A phenylalanine on one of the target's helices is the most distinctive residue of this site, a large aromatic side chain close to a leucine and a tyrosine. The target is a carrier domain-containing protein, possibly just one domain of it, and the binder is a nanobody, numbered sequentially along its chain. All structures and binding effects here, however plausible, are computed predictions and have not been measured.

Target: MGLDTVELVICIEKEFAIHIADQDAAQIFTVGQLCAYIELCQFTAHGFAVASQDSIYRRVVQILVGEFGIPAKKINRSARFIDDLGLD

Starting binder: EVQLVESGGGLVQTGGSLRLSCTASGSISSFKAMGWYRQVPGTQYELVAGIASTGAISYEDSVKGRFTISRDNAKNTLYLQMNSLKPEDTGMYYCAGILKGGRGFSWGQGTQVTVSS

Predicted starting complex, target first:
């Protein structure tokens, strides 16, 4: 896991108030998978989904654009963080 | 590390039924949460139904009363019974799960459901 992906995990943990174990992070390759992971984490914590899937996606996109400078047009749920978005 | 493999998708007419299966390579009781997601290409992933180890179940509003999520621990299988199918239910259906104790996250390869009018 490179510096960008470690930094992304930290940003996501802060934004959604969740913990992402290293073994879980190693199995998240796309934006869509990350959003699904966040939703399931919130579900286990509260017994229901706290934020809508669309809201989670918009907030993840904001982090990718704002903190990592990734052009919004490159971002979609199938985009792979390393291969498509260029994170290290 | 635990693989999830979906099956049971196919082509069905409006009003028909399908039962999706998601078989885990390890014990399904190891998951603190599992869910069925669907995606029409070019759209967002949508949580269709979720089930937590606590027994909590959640359904997306558009499928309530038509879809039922269940699990069979002895068979290590998560099910999605889909009744009264509509063309809007067409999509690729994925099984996903988070293991207890931070031991992994699994996302299957998907099974296609196509509902013809």
């Amino acid at each position: 896991m490179g510096l960008d992906t470690v930094e992304l995990v930290i940003c996501i943990e802060k934004e959604f108030a969740i913990h992402i174990a290293d073994q879980d992070a190693a199995q998240i390759f796309t934006v869509g998978q990350l959003c699904a992971y966040i939703e399931l984490c919130q579900f286990t914590a509260h017994g229901f989904a706290v934020a809508s899937q669309d809201s989670i996606y918009r907030r993840v996109v904001q982090i990718l654009v704002g903190e990592f400078g990734i052009p919004a047009k490159k971002i979609n749920r199938s985009a792979r963080f390393i291969d498509d978005l260029g994170l290290d | 590390e635990v693989q999830l493999v979906e099956s049971g998708g196919g082509l069905v007419q409006t009003g028909g039924s399908l039962r999706l299966s998601c078989t885990a390579s390890g014990s399904i009781s190891s998951f603190k949460a599992m869910g069925w997601y669907r995606q029409v290409p070019g759209t967002q992933y949508e949580l269709v139904a979720g089930i937590a180890s606590t027994g909590a179940i959640s359904y997306e509003d558009s499928v309530k009363g038509r879809f039922t999520i269940s699990r069979d621990n002895a068979k290590n299988t998560l099910y999605l019974q889909m009744n009264s199918l509509k063309p809007e239910d067409t999509g690729m259906y994925y099984c996903a799960g988070i293991l207890k104790g931070g031991r992994g996250f699994s996302w299957g390869q998907g099974t296609q459901v196509t509902v013809s009018s």

In the starting model, that phenylalanine, target F43, lies against the binder's CDR2. CDR3 covers target D24, Q27, I28, Y37, L40 and C41, while the framework meets target G32, Q33, A36, E39 and R77. The starting binder is the first working design.

Design 1 is G50->V/R103->I/F105->M. Binder G50 grazes target F43, R103 grazes Q23 and D24, and F105 rests against D24, Q27, I28 and Y37. Toward the target, this variant is predicted to be the weaker binder. It cannot be placed reliably. Losing the aromatic ring may matter, but the three swaps share the result.

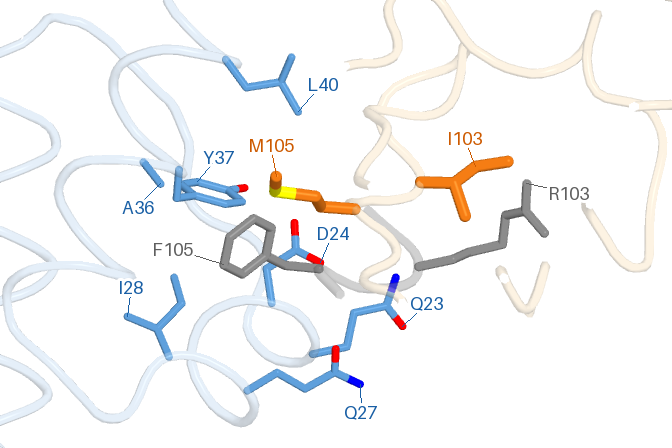
F105->M and R103->I near target D24, Q27, I28 and Y37, with old side chains gray, new ones orange and target residues blue. In every panel, a dashed line is a polar contact in that particular model; the text counts only contacts that most of the models share.

Design 2 is G104->V, at a CDR3 glycine whose backbone hydrogen-bonds to target D24. Make this swap and predicted binding goes down. No dependable pose emerges. Valine's branched side chain may crowd the contact or restrict the backbone shape it needs.

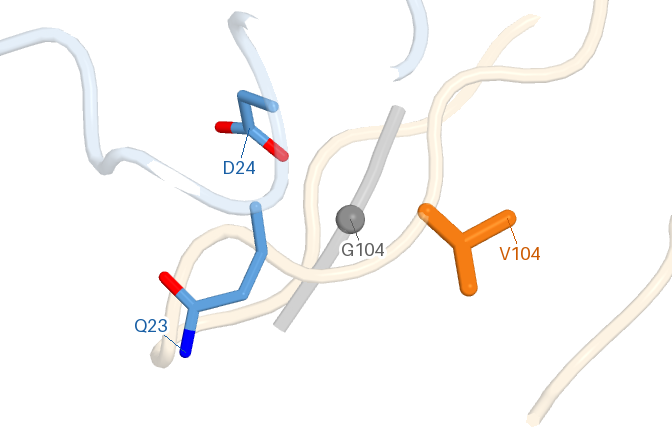
G104->V beside target Q23 and D24.

Design 3 is S58->P, where the CDR2 serine leans on target F43. With this swap, the binder is modelled to hold the target more firmly. Proline keeps the F43 contact. Binder A33 now meets target L40 and binder Y37 hydrogen-bonds to target E39, while binder I98 loses target C41. A rigid, nonpolar ring probably suits the phenylalanine better than a hydroxyl does. This becomes the working design.

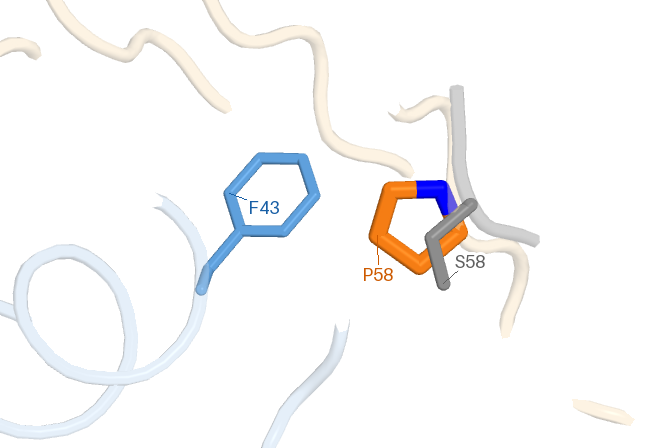
S58->P beside target F43.

Design 4 is I98->A/G104->P/F105->L. Binder I98 sits against target Y37 and L40, G104 bonds to D24, and F105 covers the patch from D24 to Y37. Predicted affinity declines sharply, and the binding mode is uncertain. Two hydrophobic side chains shrink and proline removes a backbone NH, any of which could be costly.

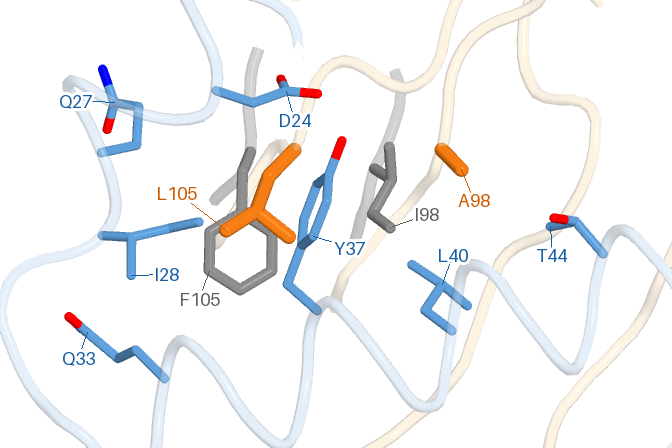
F105->L and I98->A among target D24, I28, Y37 and L40.

Design 5 is G102->Y/R103->P/G104->H. Binder G102 and R103 brush target Q23 and D24, G102 also brushes A21, and G104 has its bond to D24. My guess, from the modelling, is that these swaps weaken binding greatly. The complex is left unresolved. Replacing two glycines and inserting a proline plausibly reshapes the loop.

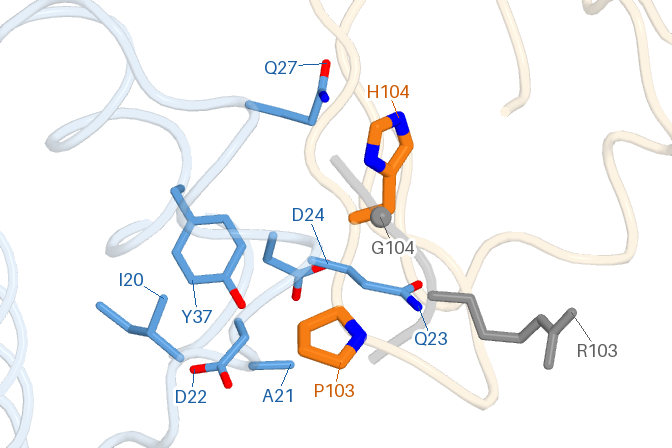
R103->P and G104->H, laid onto the earlier design's pose, near target A21, Q23 and D24.

Design 6 is I51->L/A96->Q/R103->K. All three old residues make only glancing contact: I51 with target F43, A96 with L40, and R103 with Q23 and D24. Computed affinity turns out much lower. There is no trustworthy pose, and such light contacts do not explain the drop. Glutamine may be too long for position 96, but it is not tested alone.

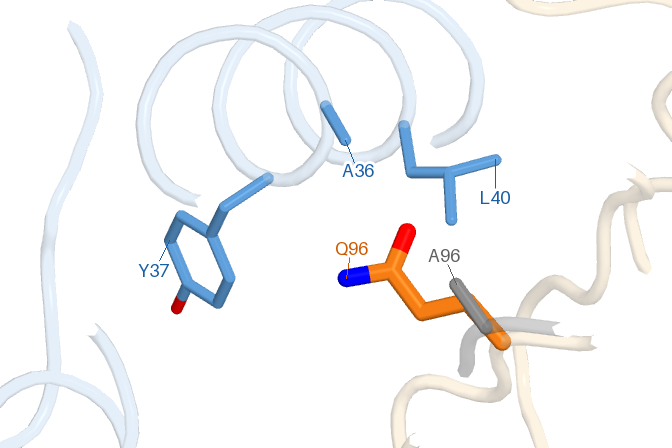
A96->Q near target A36, Y37 and L40.

Design 7 is G102->N, at the glycine that skims target A21, Q23 and D24. Built from the working design, it is the weaker binder in the prediction. Asparagine still skims A21 and Q23 but leaves D24. Binder A33 picks up target F43 and I98 regains C41, while binder L47 loses target E39. The contacts give no clear cause, though the loop may need glycine's flexibility.

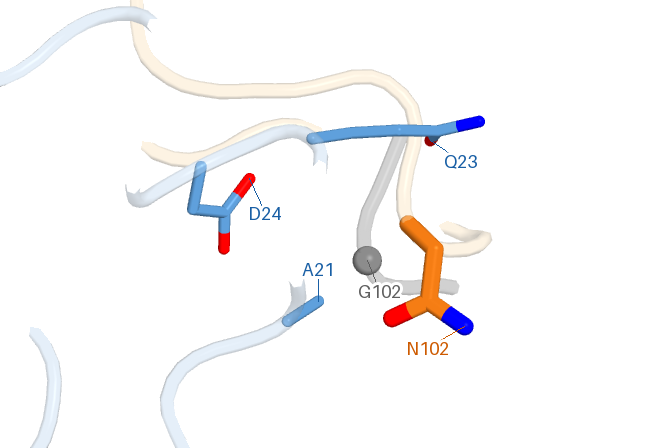
G102->N near target A21, Q23 and D24.

Design 8 is I98->L, where the isoleucine nestles against target Y37 and L40. With this swap, expected binding goes down steeply, and the model finds no convincing arrangement. Leucine has the same size and similar hydrophobicity, so the position probably depends on shape: isoleucine branches next to the backbone, leucine one carbon farther out.

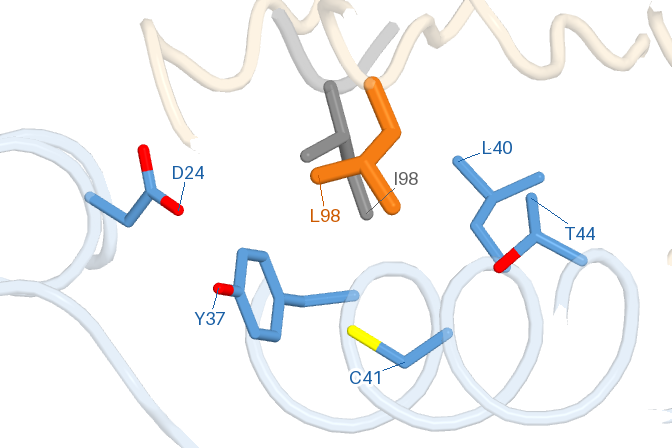
I98->L near target Y37, L40 and C41.

Design 9 is F105->T, replacing the ring that lies on target D24, Q27, I28 and Y37. The binder is predicted to hold the target far less firmly. Its placement is unreliable. A short, polar threonine presumably cannot cover the surface that phenylalanine spans.

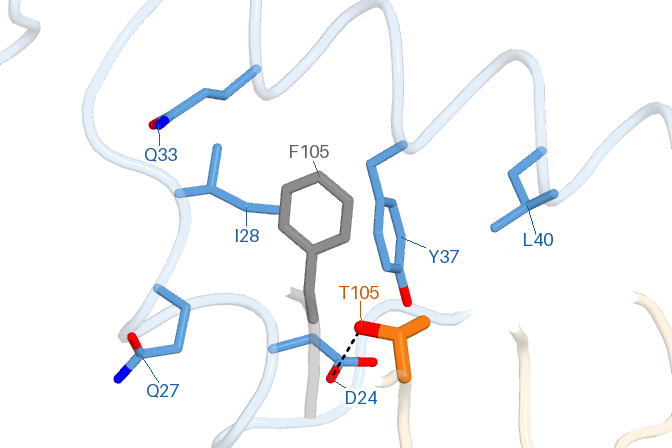
F105->T among target D24, Q27, I28 and Y37.

Design 10 is F105->L, at the same ring with the same target partners. For this variant, modelled affinity declines heavily, again without a settled pose. Leucine keeps the position nonpolar, so hydrophobicity alone seems insufficient. The patch appears to need the reach and flat face of an aromatic ring.

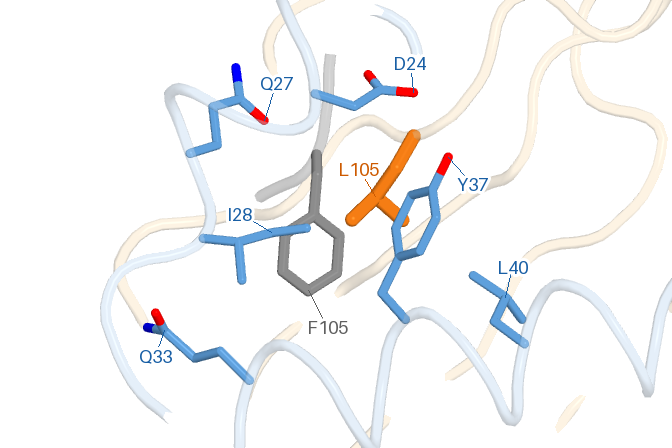
F105->L among target D24, Q27, I28 and Y37.

Design 11 is P58->S/I98->L/F105->L. Binder P58 touches target F43, I98 touches Y37 and L40, and F105 occupies its usual patch. I expect from the prediction that this combination weakens binding severely. No credible complex appears. Each leucine is already very costly alone and serine is the less favored residue at 58, so nothing here is likely to compensate.

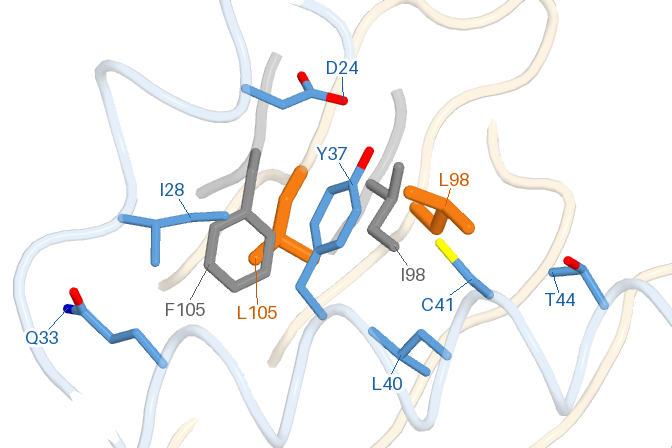
F105->L and I98->L near target I28, Y37, L40 and C41.

Design 12 is A33->R/I51->S/I98->F. Binder A33 and I98 both contact target L40, I98 also contacts Y37, and I51 just reaches F43. Predicted affinity turns out far lower, with the pose in doubt. Two much bulkier side chains, one charged, may overcrowd L40, and serine at 51 could loosen the nanobody's own core. The causes cannot be separated.

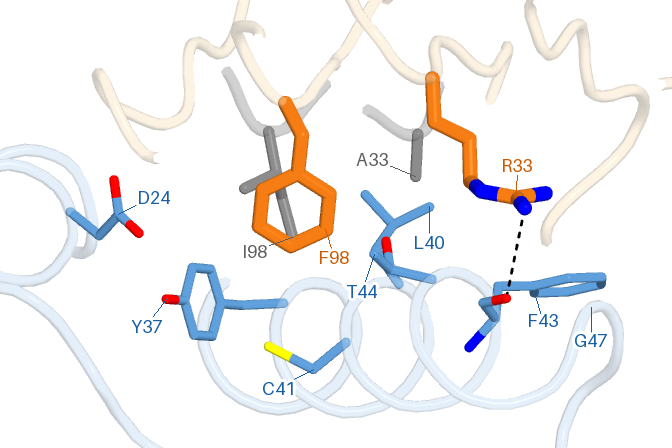
I98->F and A33->R near target Y37, L40, F43 and T44.

Design 13 is T54->S/A96->T/F105->Y. Binder T54 lightly touches target T44, A96 lightly touches L40, and F105 lies on D24, Q27, I28 and Y37. Against the working design, this variant is predicted to be much the stronger binder.

Y105 keeps the ring's contacts, adds target Q33, and hydrogen-bonds to the backbone of target Q33 and Y37. S54 settles against target T44 and bonds to the backbone of F43. T96 stays marginal to L40, and binder Q39 gains a hydrogen bond to target S78. Hydroxyls anchored to the target's backbone are a likely explanation, although no swap is isolated. All three carry forward into the new working design.

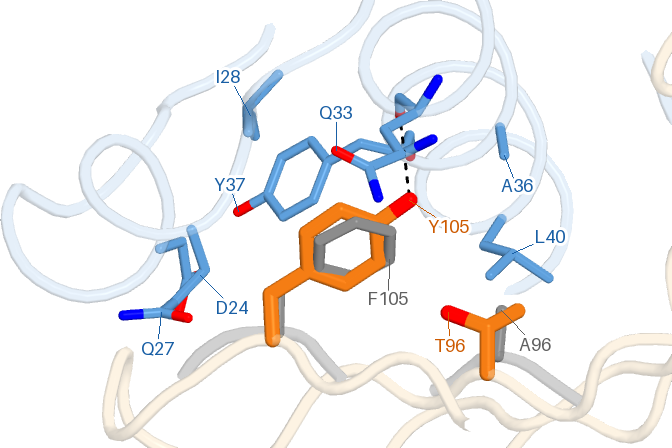
F105->Y and A96->T among target I28, Q33, Y37 and L40.

Design 14 is P58->E, at the proline resting on target F43. Make this swap and computed binding goes down. Glutamate still touches F43, and binder A56 gains contact with it, but binder L47 loses F43 and S54 loses both its hydrogen bond and its contact with target T44. A flexible, charged side chain probably suits the ring less well and lets CDR2 shift.

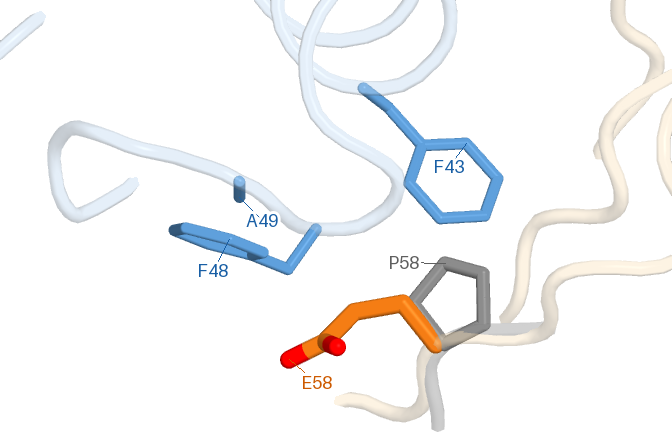
P58->E near target F43, F48 and A49.

Design 15 is A52->T/G102->K/G104->N. Binder A52 lies against target F43, G102 skims A21, Q23 and D24, and G104 bonds to D24 through its backbone. In the model, the binder holds the target much less firmly and has no well-defined position. Both glycines have resisted single swaps, so their loss is a plausible cause. The effect of threonine at 52 is unknown.

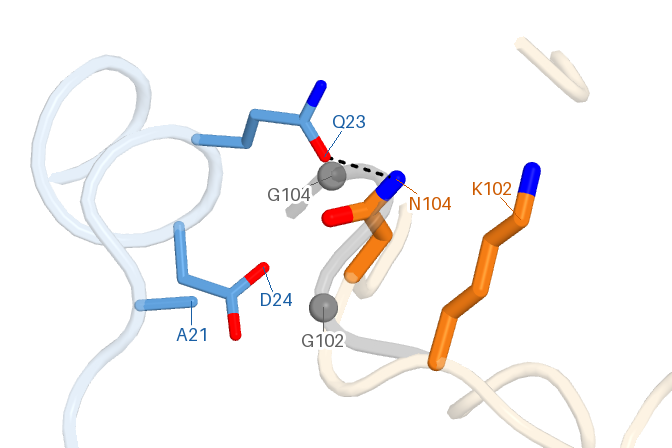
G104->N and G102->K near target A21, Q23 and D24.

Design 16 is G104->K, again at the glycine bonded to target D24. Predicted affinity declines sharply, and the model offers no reliable geometry. Lysine could in principle pair with the aspartate, but together with valine this result suggests that the position has no room for a side chain, or needs a backbone shape that favors glycine.

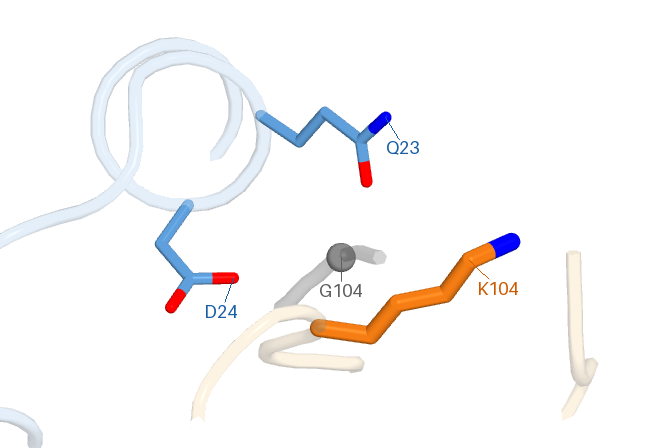
G104->K beside target Q23 and D24.

The best overall is design 13, which carries T54->S/S58->P/A96->T/F105->Y relative to the start. It is predicted to bind far better than the starting binder, and its interface is modelled with confidence.

Final binder: EVQLVESGGGLVQTGGSLRLSCTASGSISSFKAMGWYRQVPGTQYELVAGIASSGAIPYEDSVKGRFTISRDNAKNTLYLQMNSLKPEDTGMYYCTGILKGGRGYSWGQGTQVTVSS

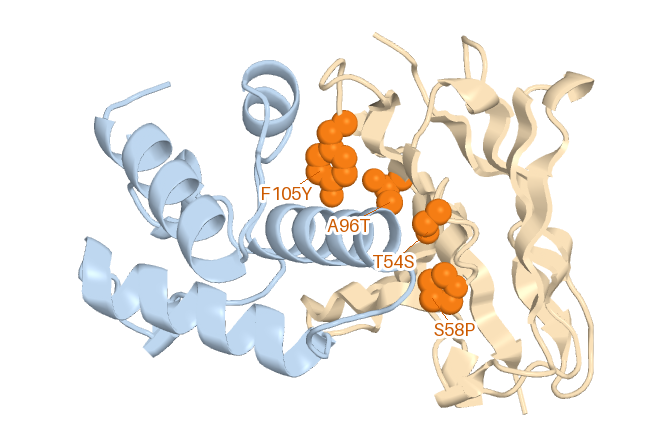
The whole final complex, with the target pale blue, the binder pale orange and the side chains that differ from the start as orange spheres.

For this target, the predictions favor an aromatic ring at binder position 105, over target D24, Q27, I28 and Y37. In the best design it is a tyrosine that also bonds to the target's backbone. They favor isoleucine at 98 against target Y37 and L40, glycine at 104 for the backbone bond to D24, and glycine at 102.

Around target F43, the favored design uses compact side chains: proline at 58, alanine at 52 and a hydrogen-bonding serine at 54, with binder A33 against nearby L40. Binder framework residues Y37, Q39, Q44, Y45, L47 and W107 complete the interface, though none is varied here.

The predictions disfavor nonaromatic residues at 105, even a close substitute such as leucine at 98, side chains on the CDR3 glycines at 102 and 104, and glutamate at 58 beside the target's phenylalanine.